# A minibinder on the strands and helices of a bacterial nuclease

The starting design was a helical minibinder of 77 residues, modelled against a putative pre-16S rRNA nuclease from Betaproteobacteria.

Target: MAPKSNATVLAFDFGTHRIGVAVGNSLIRFAQPLVTIAGDSDTTTLAAIAALVNEWQPQQLVVGLPLHADGTPHAMTAKARDFARELGTRFGLPVALVDERWTTEVAQDHLNRERGGRQGREHRDEIAAQLILQAYFDDEQRDAGAS

Starting design: QSYSSSLRKLLEAIKKNRGKPFADIVEEAGYSEEELEDLLKKAEFASEEERKAFKMNVKIAKKQLRRKRAREALRSR

Here is the predicted structure of the unmutated complex.
Amino acid sequence: MAPKSNATVLAFDFGTHRIGVAVGNSLIRFAQPLVTIAGDSDTTTLAAIAALVNEWQPQQLVVGLPLHADGTPHAMTAKARDFARELGTRFGLPVALVDERWTTEVAQDHLNRERGGRQGREHRDEIAAQLILQAYFDDEQRDAGAS
Amino acid sequence: QSYSSSLRKLLEAIKKNRGKPFADIVEEAGYSEEELEDLLKKAEFASEEERKAFKMNVKIAKKQLRRKRAREALRSR
Repeated sequence: MAPKSNATVLAFDFGTHRIGVAVGNSLIRFAQPLVTIAGDSDTTTLAAIAALVNEWQPQQLVVGLPLHADGTPHAMTAKARDFARELGTRFGLPVALVDERWTTEVAQDHLNRERGGRQGREHRDEIAAQLILQAYFDDEQRDAGAS
Repeated sequence: QSYSSSLRKLLEAIKKNRGKPFADIVEEAGYSEEELEDLLKKAEFASEEERKAFKMNVKIAKKQLRRKRAREALRSR
């Protein structure tokens, strides 16, 4: 039926040791870094994500899809797809995949440009997740406003 | 300016600063946590949905501002 205009979305920058998480709302279309999940086991990781799903009640999930610069898959691509599939199955929510080729470099460039001598590298995973979610919102807006 | 004018300015800053954490936008604009809470309580929102979305952003910004101040306090002791 008609697409929802106000949805809470969680986005994930998947990694084997750390997962960056961002949150946003499709009404304002503004992504924010939320937290980095540090965990080595699937059980611990899924429990932390379940707590976030319970707190934020998202209607949509987003997972970054890492690719080589030329668009070919690399070692993490299959793992990110498996992670997205597991999230969808576990929480019963739709999961969108977002091309990550630009978001990690932009996040690092953003952190390097900050003034005041900040040590922003400790938040890189959250910033990458933020940019993934922002790309998702930008694609959604482009599709909705096509004319 | 009014609370509603301040809200509109923050919403515009959000649109212009995609990829920047809201806590940074808030600090650059000079708003305290108390002022953000005042905006949430007192500003005129276009809808309940807009209020809820802004409330979510305030919740996140407060956590980030508090983390930042805690780090600064440790360095200043």

The binder's fourth helix lay across the target's strands, setting M56 and I60 against target W56 and its neighbors. Along that helix, K59 and K63 paired with target E55, and R67 with target E126. Binder I14 and I25, from the first two helices, met F30 in a target loop. All structures and effects described here came from prediction, and none was confirmed by experiment.

## The nonpolar center and its borders

The first mutant combined I14M and M56L. Binder I14 had rested on target F30, and M56 on target G24, N25 and W56. Computed binding went up, and this became the current lead. M14 kept F30, while L56 lay against target T8, V23 and W56. Branched leucine may have fitted this largely nonpolar surface better, although neither replacement was tested alone.

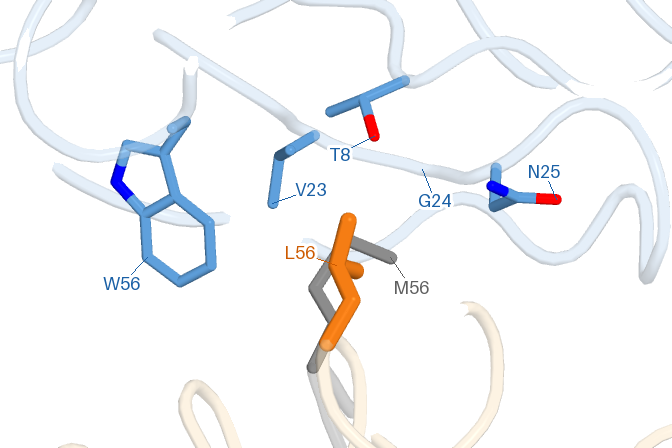
M56L beside target T8, V23 and W56, with the old side chain gray, the new one orange and target residues blue. In every panel, a dashed line is a polar contact in that particular model; a bond that most other predictions lack is treated as absent in the text.

D24M replaced a second-helix aspartate that sat near the like charge of target E114. Computed binding stayed about level, and the lead was retained. The methionine found no lasting partner, and removing the apparent repulsion brought no evident benefit.

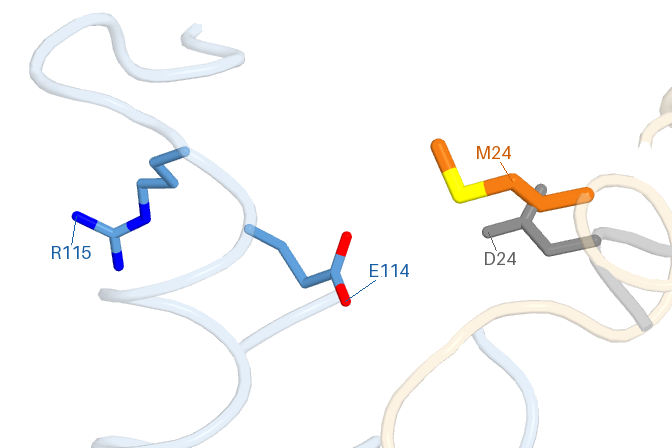
D24M with target E114 and R115.

A23S, N57T and K63E came together. Binder A23 had grazed target Q32, N57 had hydrogen-bonded to it, and K63 had formed a salt bridge with target E55. Computed binding went down, and the mutant was set aside. S23 and T57 made only glancing contacts, and E63 had no steady partner. Placing an acid near E55 was a plausible cause, but its effect could not be separated from the others.

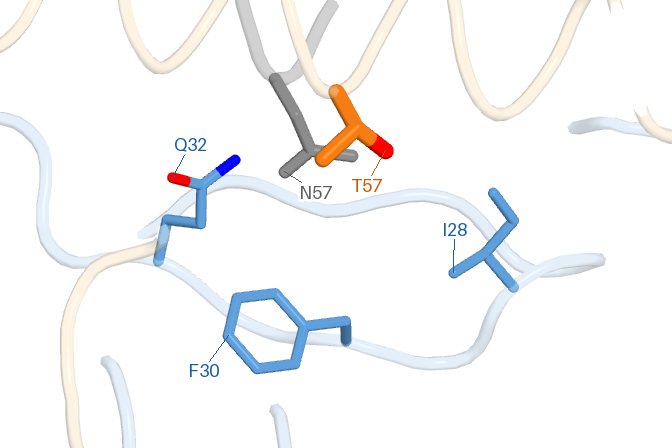
N57T with target I28, F30 and Q32.

## The edges facing the target's helices

R71E reversed the charge of a binder residue that hydrogen-bonded to target H123. Computed binding rose, and the replacement was carried forward. E71 also bonded to H123, despite lying near the acidic target E122. Elsewhere, binder R67 gained a hydrogen bond to H123, while A53 and L56 reached target L27 and N25, respectively. The gain may have come from these adjustments, since local charge did not explain it.

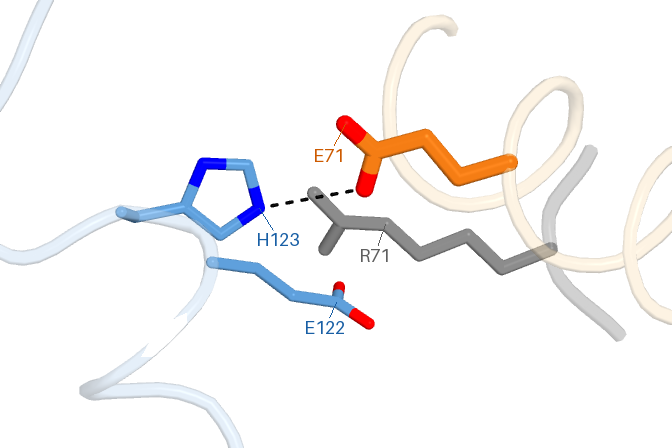
R71E with target E122 and H123.

In the loop after the binder's first helix, P21M replaced a proline that leaned on target P33 and R115. With computed binding up, this mutant became the current lead. M21 kept both partners, and neighboring K20 gained a backbone hydrogen bond to target Q130. Removing the proline ring perhaps let the loop settle closer.

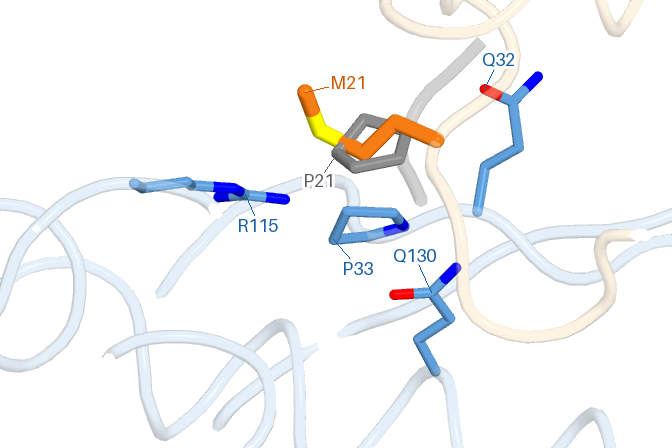
P21M with target P33, R115 and Q130.

Binder K59, which paired with target E55 and lay along target W56, was shortened by K59V. There was little change in computed binding, so the lysine stayed. Valine only brushed W56, and binder L56 lost touch with target G24. This salt bridge seemed dispensable, possibly because K63 could still pair with E55.

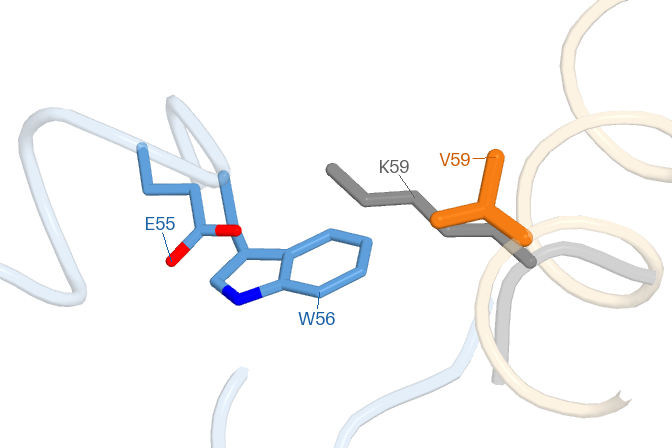
K59V with target E55 and W56.

## The strands and the F30 loop

A53L and I60F enlarged two residues on the fourth helix. A53 had nestled against target N25, L27 and I28, and I60 against target V23, Q32 and W56. Computed binding fell sharply, and the pair was dropped. The binder could no longer be placed reliably. Crowding at closely fitted sites was a reasonable inference, though either replacement could have been responsible.

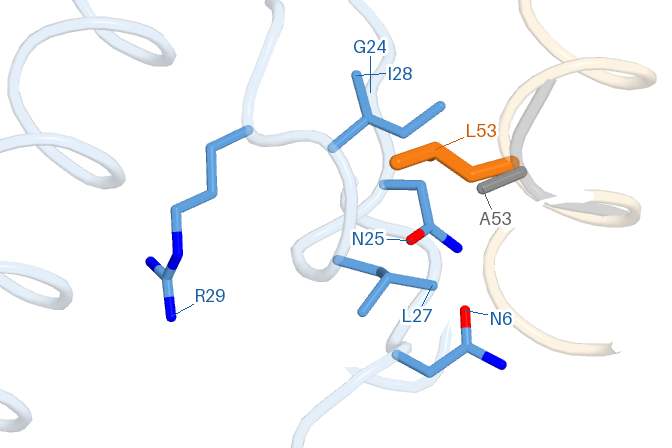
A53L laid onto the earlier design's pose, with target N25, L27 and I28.

The next mutant carried M14W and E50H. Binder M14 had contacted target I28 and F30, whereas E50 had only skimmed target L27 and I28. The result was a large drop in computed binding, and neither was kept. W14 met target F30 and Q32, H50 met L27, and binder K15 reached F30. However, binder I25 lost F30, and R67 and E71 each lost a contact with target H123. The bulky indole may have disturbed the binder's seating, but it was not tested alone.

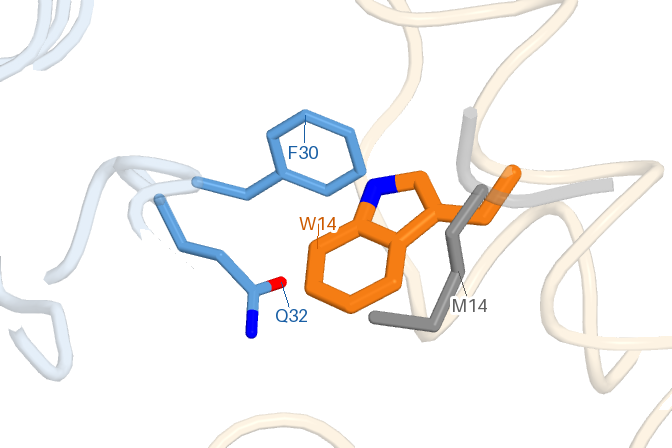
M14W with target F30 and Q32, the old binder laid onto the new pose.

N57L removed the binder amide that hydrogen-bonded to target Q32. Computed binding held roughly steady, leaving the lead unchanged. Leucine turned to target F30 and binder K15 engaged target I28 and R29, while binder M14, K20 and I25 each lost a contact. New interactions apparently offset the lost ones, so the bonds from N57 did not seem essential.

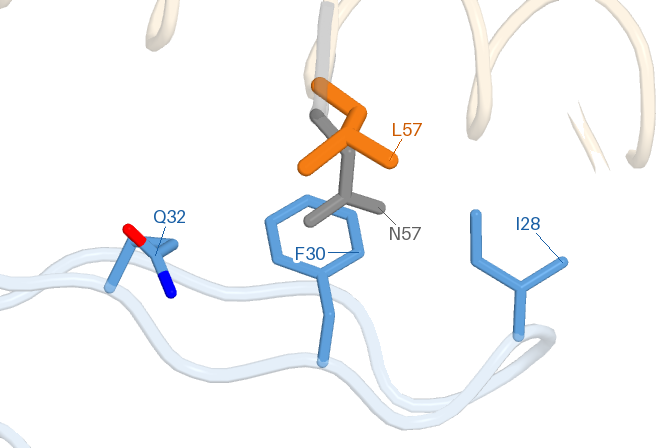
N57L with target I28, F30 and Q32.

## The polar rim and the central helix face

R67M took away the binder arginine that formed a salt bridge with target E126 and both touched and hydrogen-bonded to target H123. Computed binding went down, so arginine was retained. Methionine made no stable contact, and a new backbone bond from binder G19 to target R115 did not compensate. The site evidently favored a charged, hydrogen-bonding tip over length alone.

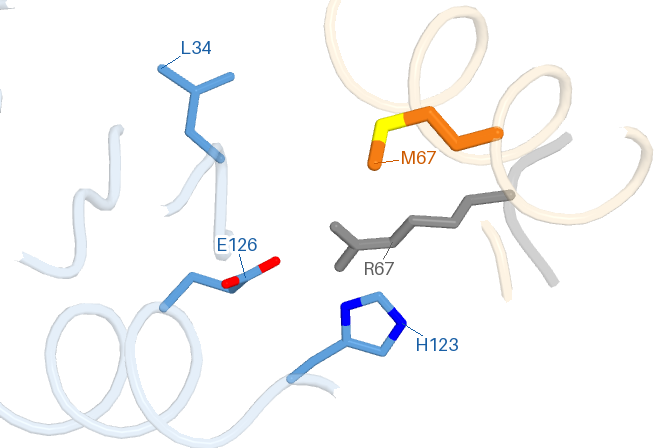
R67M with target L34, H123 and E126.

E50Q neutralized a binder residue at the fringe of target L27 and I28. Computed binding hardly moved, and the replacement was not adopted. Glutamine only grazed L27, suggesting that the charge here mattered little.

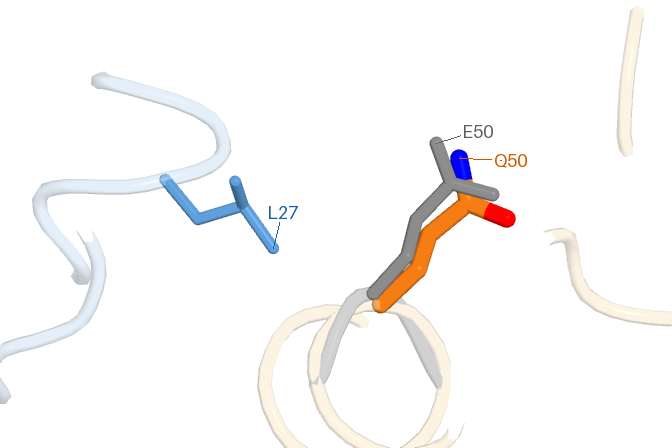
E50Q with target L27.

M14L, L56N and N57F were made together. On the target, M14 had touched I28 and F30, L56 had covered G24, N25 and W56, and N57 had bonded to Q32. This combination lowered computed binding and was discarded. L14 preserved its contacts, but N56 kept only N25, and F57 found no steady partner. Because N57L had been tolerated, a polar residue withdrawing from W56 was a likely contributor, although the bulk of F57 might also have mattered.

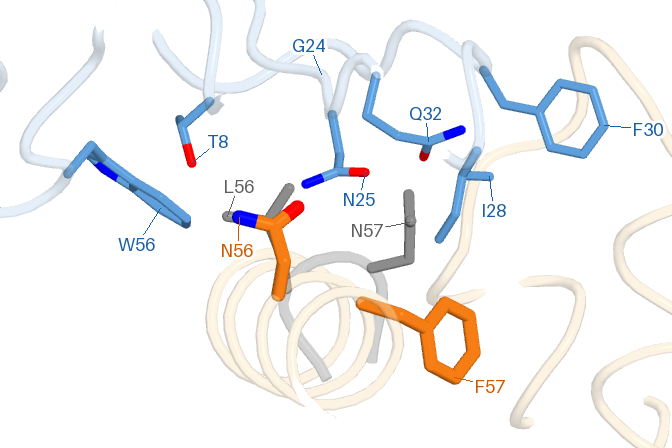
L56N and N57F with target G24, N25, Q32 and W56.

K20Q altered a binder loop residue linked to target Q130 by a backbone hydrogen bond. Computed binding was essentially unchanged, as was the choice of lead. Glutamine made the same bond, as expected of an interaction that needed no particular side chain.

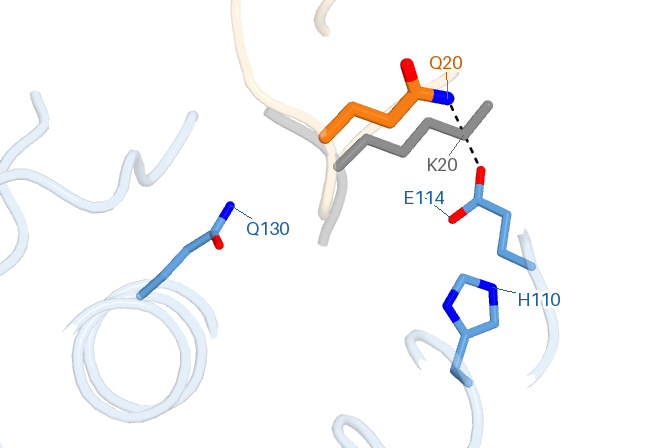
K20Q with target H110, E114 and Q130.

I60H put a polar ring where the binder's isoleucine had fitted against target V23, Q32 and W56. Computed binding declined, and isoleucine stayed. Histidine hydrogen-bonded to Q32 and the backbone of target P33, but gave up V23 and W56, and binder Q64 lost its own bond to P33. The new polar contacts were probably poor compensation for nonpolar burial.

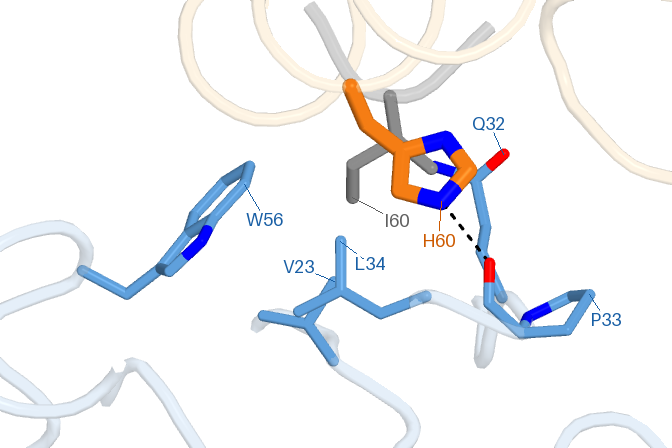
I60H with target V23, Q32, P33 and W56.

Another mutant joined F22M, E50D and A61R. Binder F22 had made a backbone hydrogen bond to target Q32, A61 had lightly touched that residue, and E50 had skirted target L27 and I28. Computed binding dropped steeply, and none was carried forward. No dependable pose emerged, so contacts could not explain the loss. Arginine may have been too large for the alanine's place, or the aromatic ring may have supported the binder's fold.

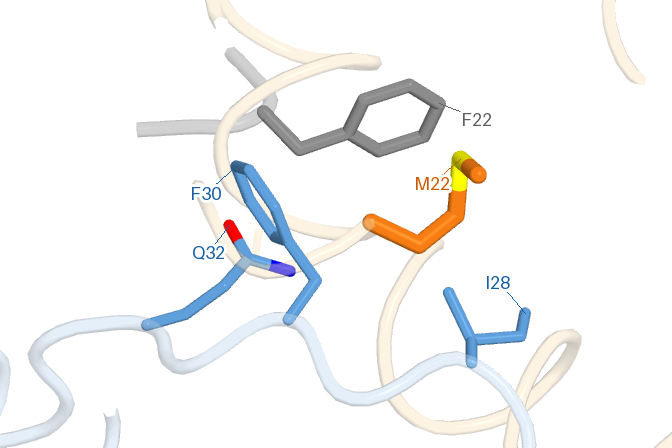
F22M laid onto the earlier design's pose, with target I28, F30 and Q32.

## The binder's loop and the length of its fourth helix

K15R, R18P and K68R were introduced at once. Binder R18 had touched target Q134 and paired with target D138, while neither lysine had a regular target partner. Computed binding went up, making this the current lead. P18 kept Q134 without the salt bridge, R15 remained free, and R68 lay near the like charge of target R115. Binder K59 and K63 gained contacts with target E55 and W56, respectively. Proline may have stiffened the loop usefully, but the contacts gave no clear explanation and no single replacement could be credited.

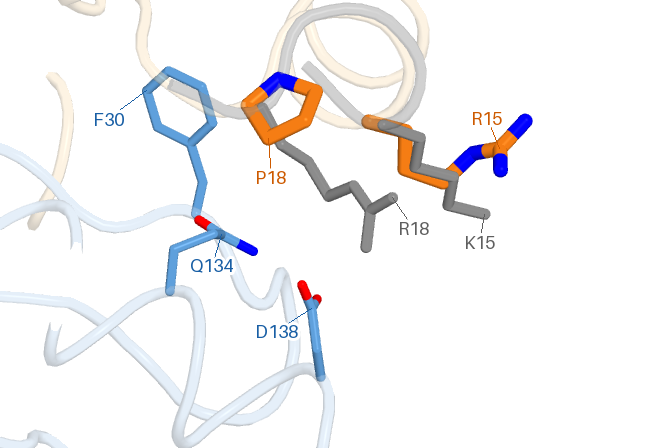
R18P and K15R with target F30, Q134 and D138.

K52E reversed the charge of a binder lysine that had no persistent contact with the target. Computed binding remained about where it was, and the lead stood. The glutamate just reached target N6, consistent with a peripheral position.

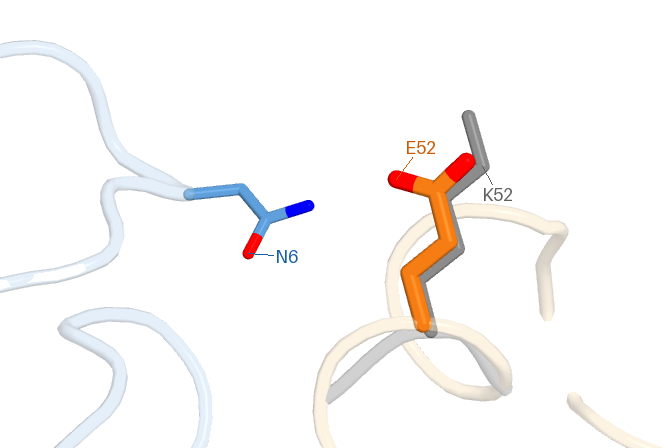
K52E with target N6.

I60R introduced a long, charged side chain at the binder position facing target V23, Q32 and W56. Computed binding went far down, and the mutant was rejected. Its placement on the target was too uncertain to interpret. Together with I60H, this suggested that the site needed a nonpolar occupant and accommodated charge and extra length poorly.

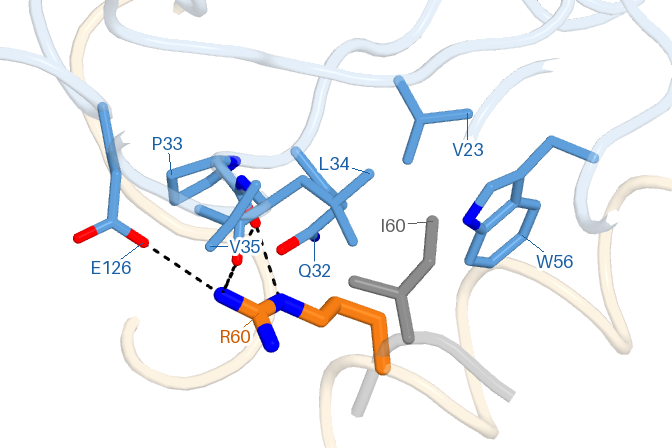
I60R laid onto the earlier design's pose, with target V23, Q32 and W56.

M14P, E49S and A53M changed three binder residues facing target loops. M14 had lain on target I28 and F30, E49 had touched target N6 and made a backbone bond to it, and A53 had fitted against target N25, L27 and I28. Computed binding decreased, and the lead was kept. In a shifted pose, P14 met target F30 and Q32, S49 lost N6, and M53 held only I28. Binder P18 and G19 also let go of target Q134 and Q130. Proline within a helix or added bulk at position 53 could have caused the shift.

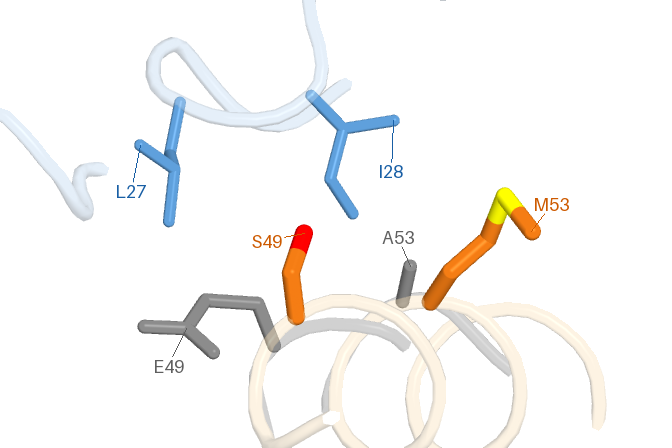
A53M and E49S with target L27 and I28, the old binder laid onto the new pose.

## The interface as a whole

The best design was the lead that emerged from the K15R, R18P and K68R mutant, and it also carried I14M, P21M, M56L and R71E. Its computed binding was far above that of the start, and its interface was predicted with confidence.

Final design: QSYSSSLRKLLEAMRKNPGKMFADIVEEAGYSEEELEDLLKKAEFASEEERKAFKLNVKIAKKQLRRRRAEEALRSR

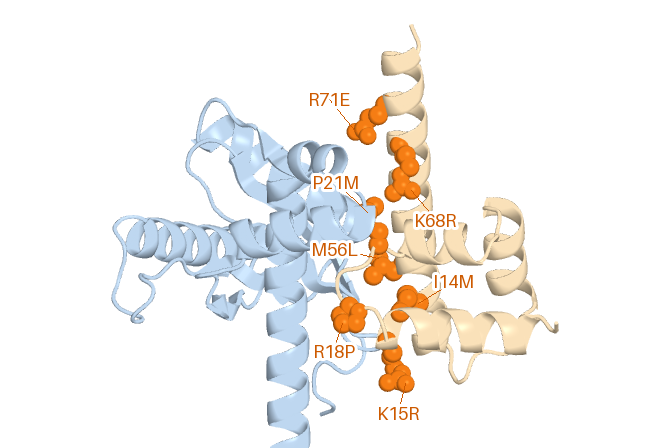
The final complex, with the target pale blue, the binder pale orange and side chains that differ from the start as orange spheres.

The predictions favored a binder with aliphatic side chains at positions 56 and 60, covering the target's strands and W56, and an arginine at 67 to engage target H123 and E126. Single replacements supported the roles of I60 and R67 most directly. Combined mutants pointed less firmly to a small residue at 53 and a medium-sized nonpolar one at 14, beside the target's I28 and F30 loop. In the binder's own loop, M21 was preferred to proline, and backbone bonds supplied the link to target Q130.

Charge at binder positions 20, 24, 50, 52 and 59 made little predicted difference, and glutamate was favored over arginine at 71. The changes to avoid, by these predictions, were polar or charged residues in the nonpolar center, loss of the arginine at 67 and, more tentatively, an acid facing target E55 or added bulk where the binder already fitted closely.